# A nanobody on the loops of ribonuclease Sa3

The starting design is a nanobody that sits across surface loops of a bacterial enzyme, guanyl-specific ribonuclease Sa3. All structures and binding effects described here are inferred by computation, not observed.

Target sequence: MGTVRESRLPVEARRTLVLIDKGGPFPYAKDGVVFGNFEGHLPKHRRGYYHEYTVSTPGSHDRGARRMVTGQGGEIYYTDDHYNSFRAVLR

Starting nanobody: QVQLVESGGGLVQAGASLRLSCAASGSISSRDIVAMGWYRQAPGKQRELVAAIQSSSGITNYADSVKGRFTISRDRAKNMVYLQMNSLKPEDTAVYYCNFDLTRRGRESESWGQGTQVTVSS

A model of the two together, with the target as the first chain:
Amino acid sequence: MGTVRESRLPVEARRTLVLIDKGGPFPYAKDGVVFGNFEGHLPKHRRGYYHEYTVSTPGSHDRGARRMVTGQGGEIYYTDDHYNSFRAVLR
Amino acid sequence: QVQLVESGGGLVQAGASLRLSCAASGSISSRDIVAMGWYRQAPGKQRELVAAIQSSSGITNYADSVKGRFTISRDRAKNMVYLQMNSLKPEDTAVYYCNFDLTRRGRESESWGQGTQVTVSS
Repeated sequence: MGTVRESRLPVEARRTLVLIDKGGPFPYAKDGVVFGNFEGHLPKHRRGYYHEYTVSTPGSHDRGARRMVTGQGGEIYYTDDHYNSFRAVLR
Repeated sequence: QVQLVESGGGLVQAGASLRLSCAASGSISSRDIVAMGWYRQAPGKQRELVAAIQSSSGITNYADSVKGRFTISRDRAKNMVYLQMNSLKPEDTAVYYCNFDLTRRGRESESWGQGTQVTVSS
């Protein structure tokens, strides 16, 4: 799995991290729900370990394809292709 | 196909209360509903989330501007979501949209209502 430093993330992704650290409020109803990891792109853990958050796409009328996924161990993953691939975020 | 119908909007004076309701119909299982929410849009502004509730956990998320005044709730058996709006202010004037987020086997989709107007006069 590739990596990305937090400072190299799009500004919208860094803003999402701020909201995650604060516990909200989040801009989308689905922000914070359990991410199931059904395709197994992330390390295997029991259900409820991962949560997903929207990373806003400028000019989009919908949630777009960009997401942040967090794990209970403090892991952070970023996707810009709607969960098809991830980068581990280095803080 | 899921159809959402909002009700309960109207014209009220500042300080009043309103209760919005949203019913989902069509081919929908309550197990596929992940989150439900209310968004609003005032003229010339971007649509914003007002309140959301995670369907199974009941965890809620409120915009700072409505926290303490608005309460979201749901009825999972009837696929309904409600917004109790107390202490209404002119700034709450907007079209309110209900939204259901669905996931089936990892595939996301969402449904929106046509909106209901809430107007709060000073």

Residues are numbered sequentially along each chain, without an antibody numbering scheme.

Much of the binder lies along the target's Pro25 to Val33 stretch. Framework residues Leu49 and Asp64 pack against its near end, while Tyr39, Gln54 and Asn61 hydrogen-bond to its backbone. The binder's Val34, Ala35 and Ala52 add nonpolar contacts. From the third binding loop, CDR3, Asp101 and Thr103 meet the target's Lys30, and Glu108 forms salt bridges with Lys30, Arg63 and Arg67.

Each mutant is built from, and compared with, the best design so far, called the working design.

## CDR3 beside the target's Lys30

For p.Leu102Met/p.Thr103Ser, the computed verdict is beneficial. The binder's Thr103 hydrogen-bonds to the target's Lys30, whereas the smaller serine only grazes it. Position 102 brushes that lysine as either leucine or methionine. Losing a hydrogen bond does not explain a gain, and neither edit can be credited alone. Both enter the working design.

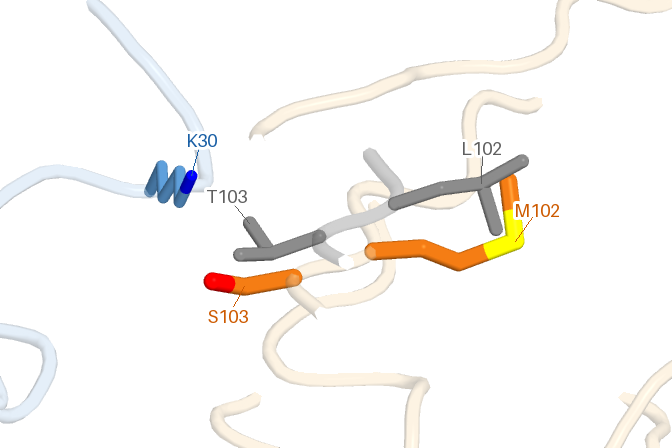
Close-up of p.Leu102Met/p.Thr103Ser beside the target's Lys30, with old side chains gray, new ones orange and target residues blue. These views use one predicted model apiece and draw its polar contacts as dashes; the discussion ignores those that don't recur across predictions.

## The polar contacts of CDR2 and CDR3

With p.Asn61Asp/p.Gly106Arg/p.Glu108Trp, the binder is predicted to bind far less tightly. No reliable pose emerges. In the working design, Asn61 hydrogen-bonds to the backbone of the target's Phe26, Gly106 skims Phe38, and Glu108 pairs with the basic patch. Aspartate lacks asparagine's hydrogen-bond donor, arginine adds bulk, and tryptophan cannot form salt bridges, so any of these could be responsible.

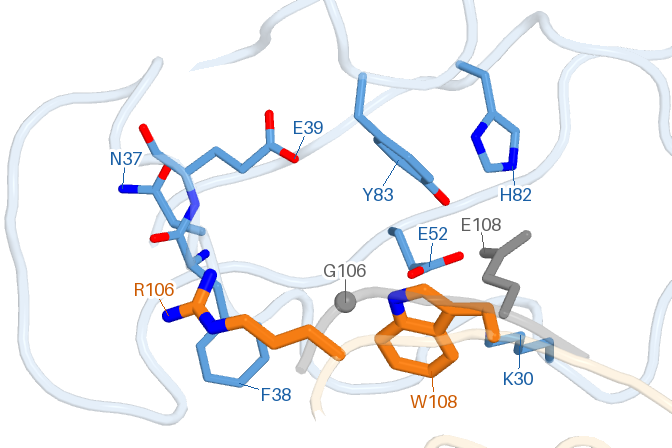
The p.Gly106Arg and p.Glu108Trp edits laid onto the earlier pose, near target residues including Lys30, Phe38, His82 and Tyr83.

Checked in silico, p.Gln54Arg/p.Glu108Ser looks like a major downgrade. Again, the binder cannot be placed with confidence. Its Gln54 normally hydrogen-bonds to the backbone of the target's Gly32 and rests against Val33, where arginine may be too long. Serine at 108 also removes the negative charge facing Lys30, Arg63 and Arg67. The two effects cannot be separated.

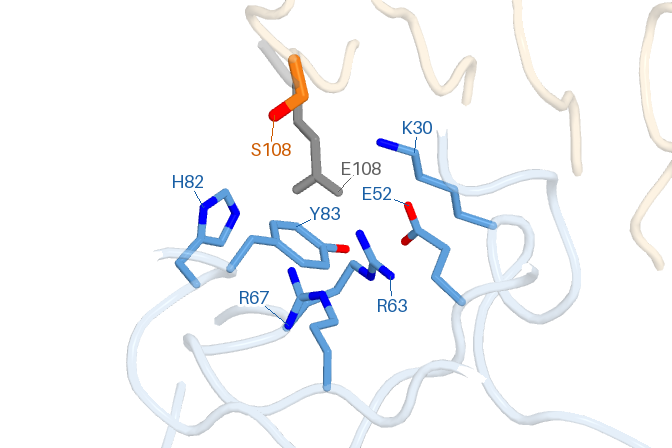
The p.Glu108Ser edit laid onto the earlier pose, with the target's Lys30, Glu52, Arg63, Arg67, His82 and Tyr83.

## Along CDR3

Within the binder, p.Arg105Lys leaves predicted affinity about the same. Either side chain makes only glancing contact with the target's Phe38, so swapping one long, positive residue for another presumably disturbs little. The working design keeps arginine.

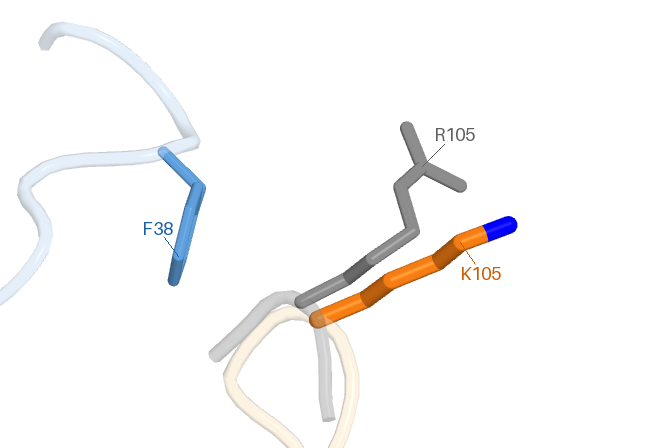
Close-up of p.Arg105Lys beside the target's Phe38.

With p.Met102Lys in place, modelled binding stays level. Lysine, like methionine, hardly touches the target's Lys30, which may be why the added positive charge carries no evident cost. Methionine stays.

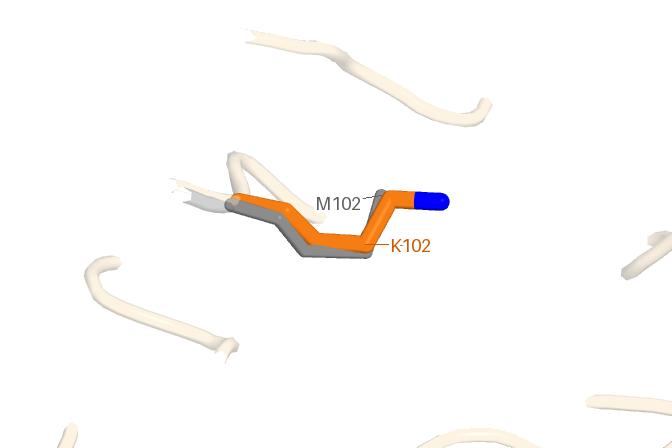
Close-up of p.Met102Lys, with no target residue near enough to be drawn.

## Around the target's Ala29

The computed verdict on p.Asn99Tyr/p.Arg105Ser is strongly detrimental. Tyrosine packs against the target's Ala29, which asparagine only brushes, while Ser105 loses the light touch on Phe38. Elsewhere, the binder's Ala35 comes off Ala29 and Glu108 stops packing against His82. The large ring may win its contact by displacing others, though the serine could also contribute.

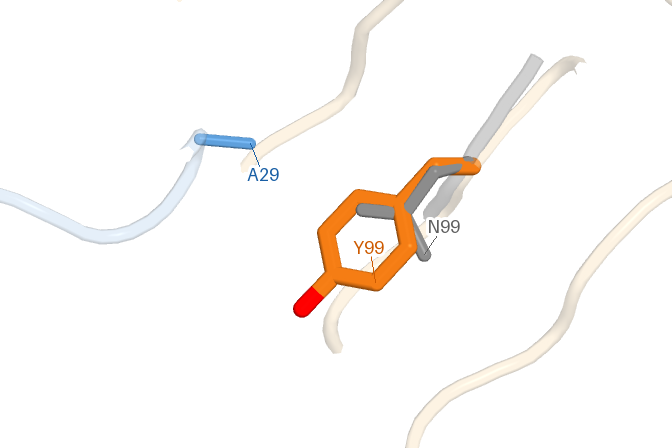
Close-up of p.Asn99Tyr beside the target's Ala29.

With p.Gly37Asn, the modelled binder appears to hold the target far less tightly. Gly37, in CDR1, just reaches the target's Ala29, and asparagine there leaves no dependable pose. Glycine has no side chain, so it probably leaves room that this arrangement needs.

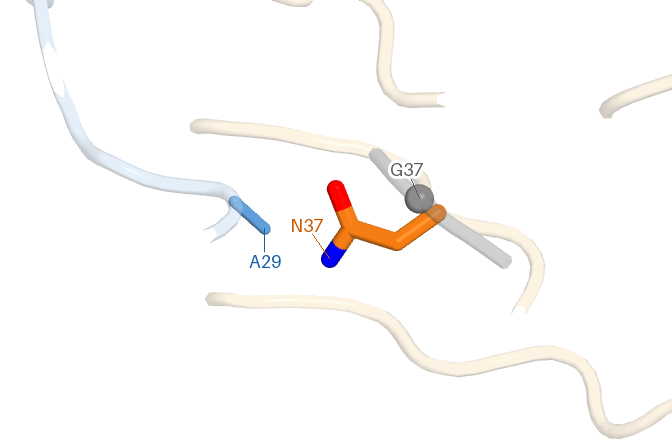
Close-up of p.Gly37Asn beside the target's Ala29.

## CDR2 at the target's Gly32 and Val33

In silico, p.Gln54Val looks like a steep downgrade. The prediction no longer settles on a pose. Valine is short and nonpolar, and cannot reproduce glutamine's hydrogen bond to the backbone of the target's Gly32. Because this edit stands alone, it points directly to the importance of the binder's Gln54.

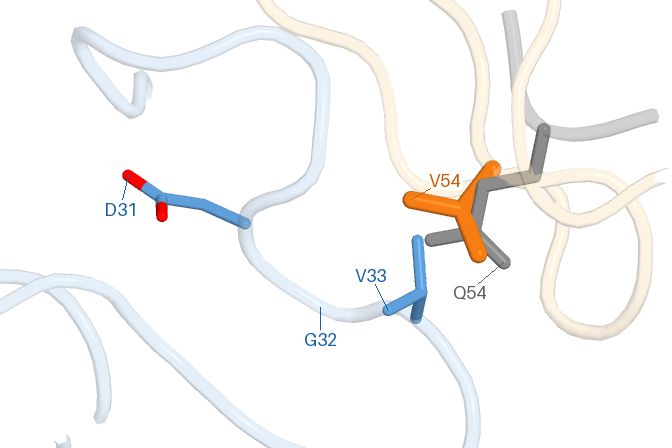
Close-up of p.Gln54Val with the target's Asp31, Gly32 and Val33.

The p.Gln54Asn/p.Ser56Leu/p.Arg105Gly edits sharply decrease predicted affinity. This mutant also lacks a trustworthy pose. Asparagine keeps the amide but is a carbon shorter, so it may fall short of the target's Gly32. The other edits replace the binder's Ser56, which has no lasting contact, and Arg105, which grazes Phe38.

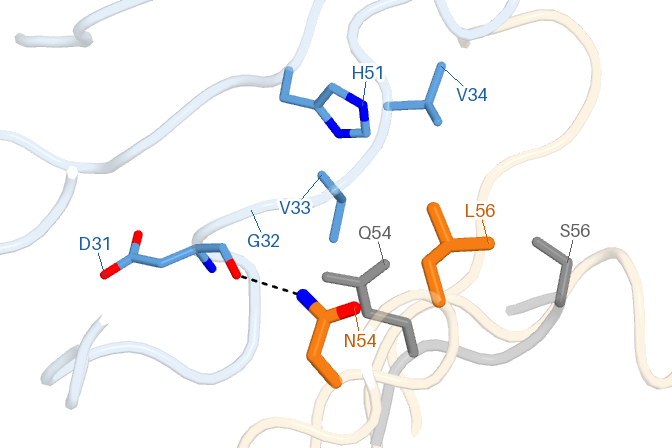
Close-up of p.Gln54Asn and p.Ser56Leu with the target's Asp31, Gly32, Val33, Val34 and His51.

With p.Ser56Leu/p.Met102Leu/p.Arg105Gly in place, predicted binding falls. None of the new residues holds a steady contact, so the faint touches on the target's Lys30 and Phe38 disappear, a thin explanation for the decline. This mutant shares two edits with the previous one but keeps Gln54 and retains a pose, which suggests that asparagine at 54 contributes to the larger loss there.

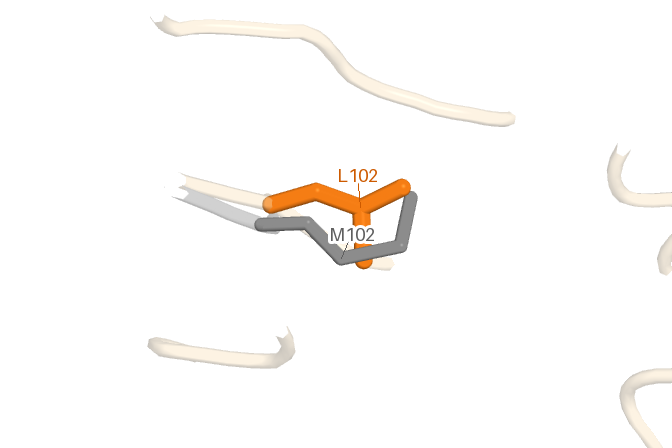
Close-up of p.Met102Leu, with no target residue within drawing range.

## Facing the target's Phe26 to Lys30

For p.Gly37Asn/p.Asn99Asp, the computed verdict is detrimental. The binder adopts a different pose. Both original residues lightly touch the target's Ala29, but now Asn37 hydrogen-bonds to Arg47, and Asp99 packs against Lys30 and forms a salt bridge with it. These chemically sensible pairings apparently do not make up for leaving the original arrangement.

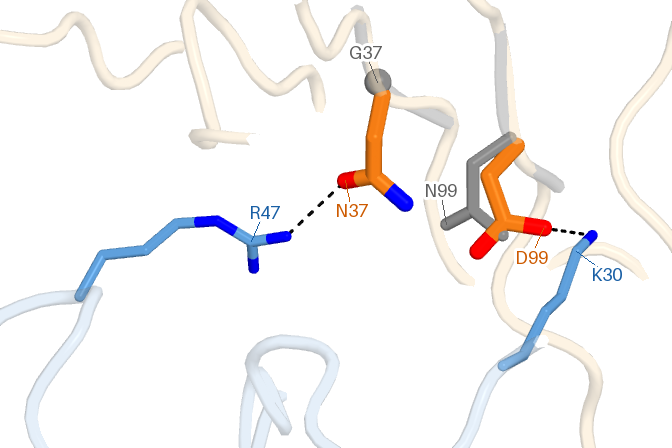
The p.Gly37Asn/p.Asn99Asp edits with the target's Lys30 and Arg47, showing the old binder laid onto the new pose.

With p.Ala52Val/p.Asp101Asn/p.Gly106His, the binder is expected to bind much less tightly. No convincing pose remains. Valine enlarges the binder's Ala52, which sits against the target's Ala29. Asparagine neutralizes the residue resting on Lys30, and histidine adds a ring near Phe38. Crowding is plausible, but no single edit can be blamed.

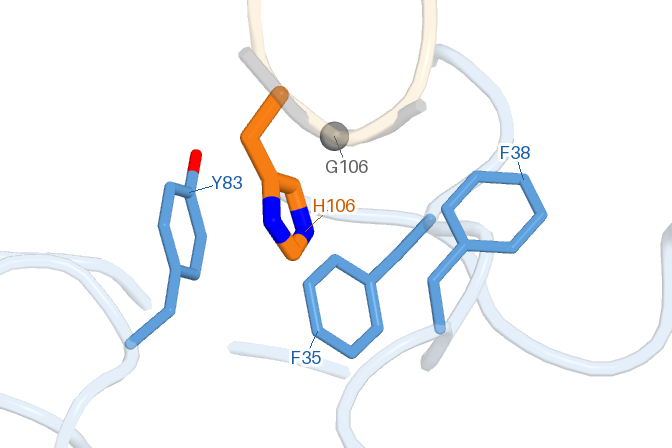
Close-up of p.Gly106His with the target's Phe35, Phe38 and Tyr83.

Checked in silico, p.Asn61Val looks like a large step down. The binder's placement becomes uncertain. Asn61 both packs against the target's Phe26 and hydrogen-bonds to its backbone, and a valine side chain could only do the packing. Together with the earlier aspartate mutant, this suggests a need for the amide.

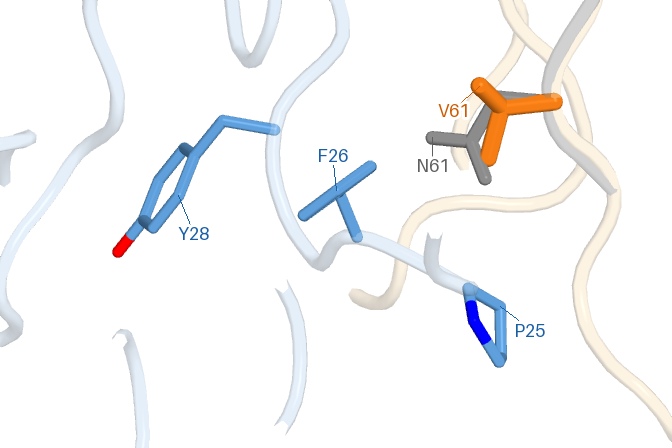
The p.Asn61Val edit laid onto the earlier pose, with the target's Pro25, Phe26 and Tyr28.

Within the binder, p.Ala52Tyr greatly decreases predicted affinity. Alanine's methyl group fits against the target's Ala29, whereas tyrosine yields no credible pose. The space is probably too tight for a larger side chain, which would also fit the earlier valine mutant.

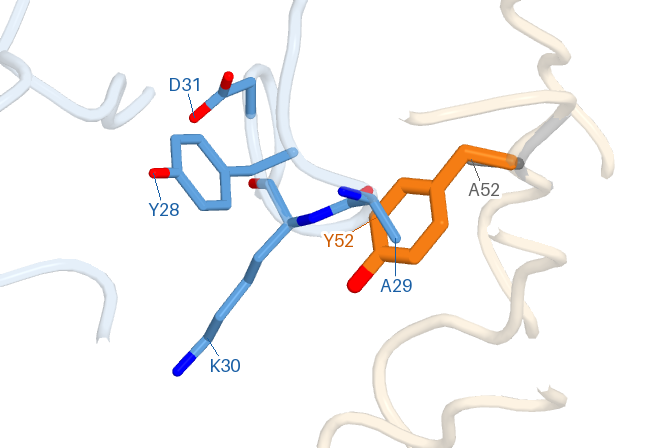
The p.Ala52Tyr edit laid onto the earlier pose, with the target's Tyr28, Ala29, Lys30 and Asp31.

## CDR3 and the basic patch

With p.Asp101Ala in place, predicted binding rises. The binder's Asp101 packs against the target's Lys30 without forming a salt bridge, and alanine keeps that packing. Burying an unpaired carboxylate is costly, so a small nonpolar group may better suit a spot alongside the lysine's hydrocarbon stem. The working design takes Ala101.

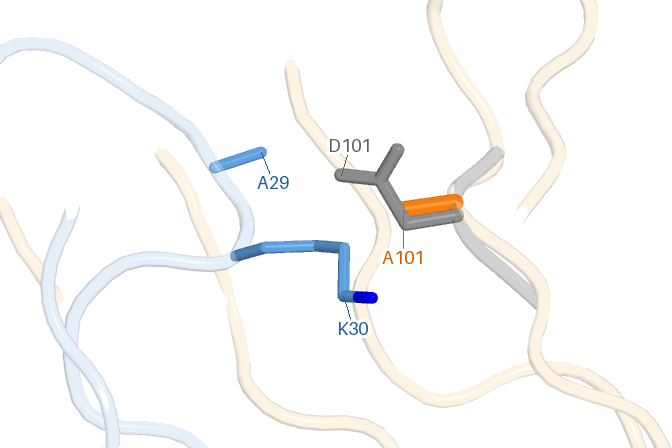
Close-up of p.Asp101Ala with the target's Ala29 and Lys30.

The computed verdict on p.Ser56Lys/p.Arg104Gly/p.Ser109Asp is beneficial. None of the replaced residues has a steady target contact. Now Asp109 forms salt bridges with the target's Lys30 and Arg63, and the backbones of Gly104 and Met102 hydrogen-bond to Lys30. The binder's Arg105 gains a salt bridge to Glu39 and a backbone hydrogen bond to His82.

Meanwhile, the binder's Glu108 gives up its bridge to Lys30 but escapes the like charge of the target's Glu52. Its Ala35 leaves Ala29, and Lys56 sits near the similarly charged Arg47. Glycine's flexibility may let CDR3 resettle, although no edit is isolated. All three are carried forward.

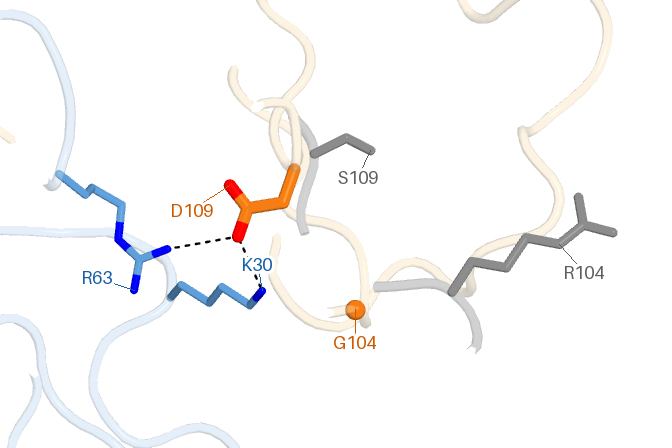
Close-up of p.Arg104Gly and p.Ser109Asp with the target's Lys30 and Arg63.

## The whole interface

This last mutant is the best design overall, with a confidently modelled interface and a predicted outcome far better than the starting design's. It carries p.Ser56Lys/p.Asp101Ala/p.Leu102Met/p.Thr103Ser/p.Arg104Gly/p.Ser109Asp.

Final nanobody: QVQLVESGGGLVQAGASLRLSCAASGSISSRDIVAMGWYRQAPGKQRELVAAIQSKSGITNYADSVKGRFTISRDRAKNMVYLQMNSLKPEDTAVYYCNFAMSGRGREDESWGQGTQVTVSS

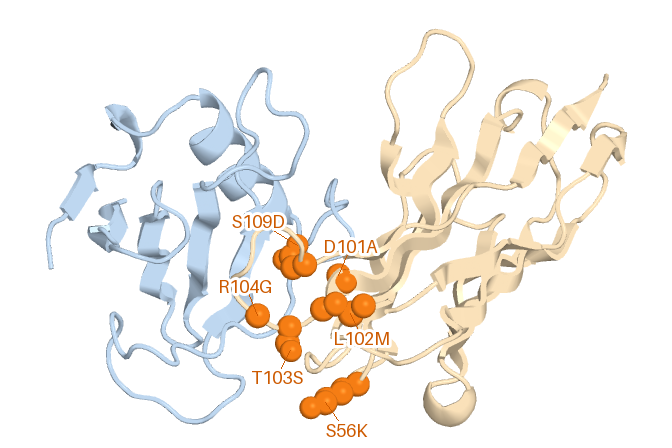
The final complex, with the target pale blue, the binder pale orange and side chains that differ from the start as orange spheres.

The predictions favor a close fit along the target's Pro25 to Val33 stretch. On the binder, that means keeping the amides of Gln54 and Asn61 for backbone hydrogen bonds, and the small Gly37 and Ala52 beside the target's Ala29. The binder's Val34, Tyr39, Leu49 and Asp64 also hold this stretch, though no mutant tests them.

Around the target's Lys30, the favored CDR3 offers a small nonpolar residue at 101, backbone hydrogen bonds from 102 and 104, and an acid at 109 that also reaches Arg63. Its Arg105 engages the target's Glu39, His82, Tyr83 and Asn84. Both mutants that replace the binder's Glu108 fare badly, but each carries other edits, and Glu108 is not among the final design's main contacts.

The predictions argue against adding bulk near the target's Ala29, replacing the binder's amides at 54 and 61, and gaining new contacts at the cost of the established pose.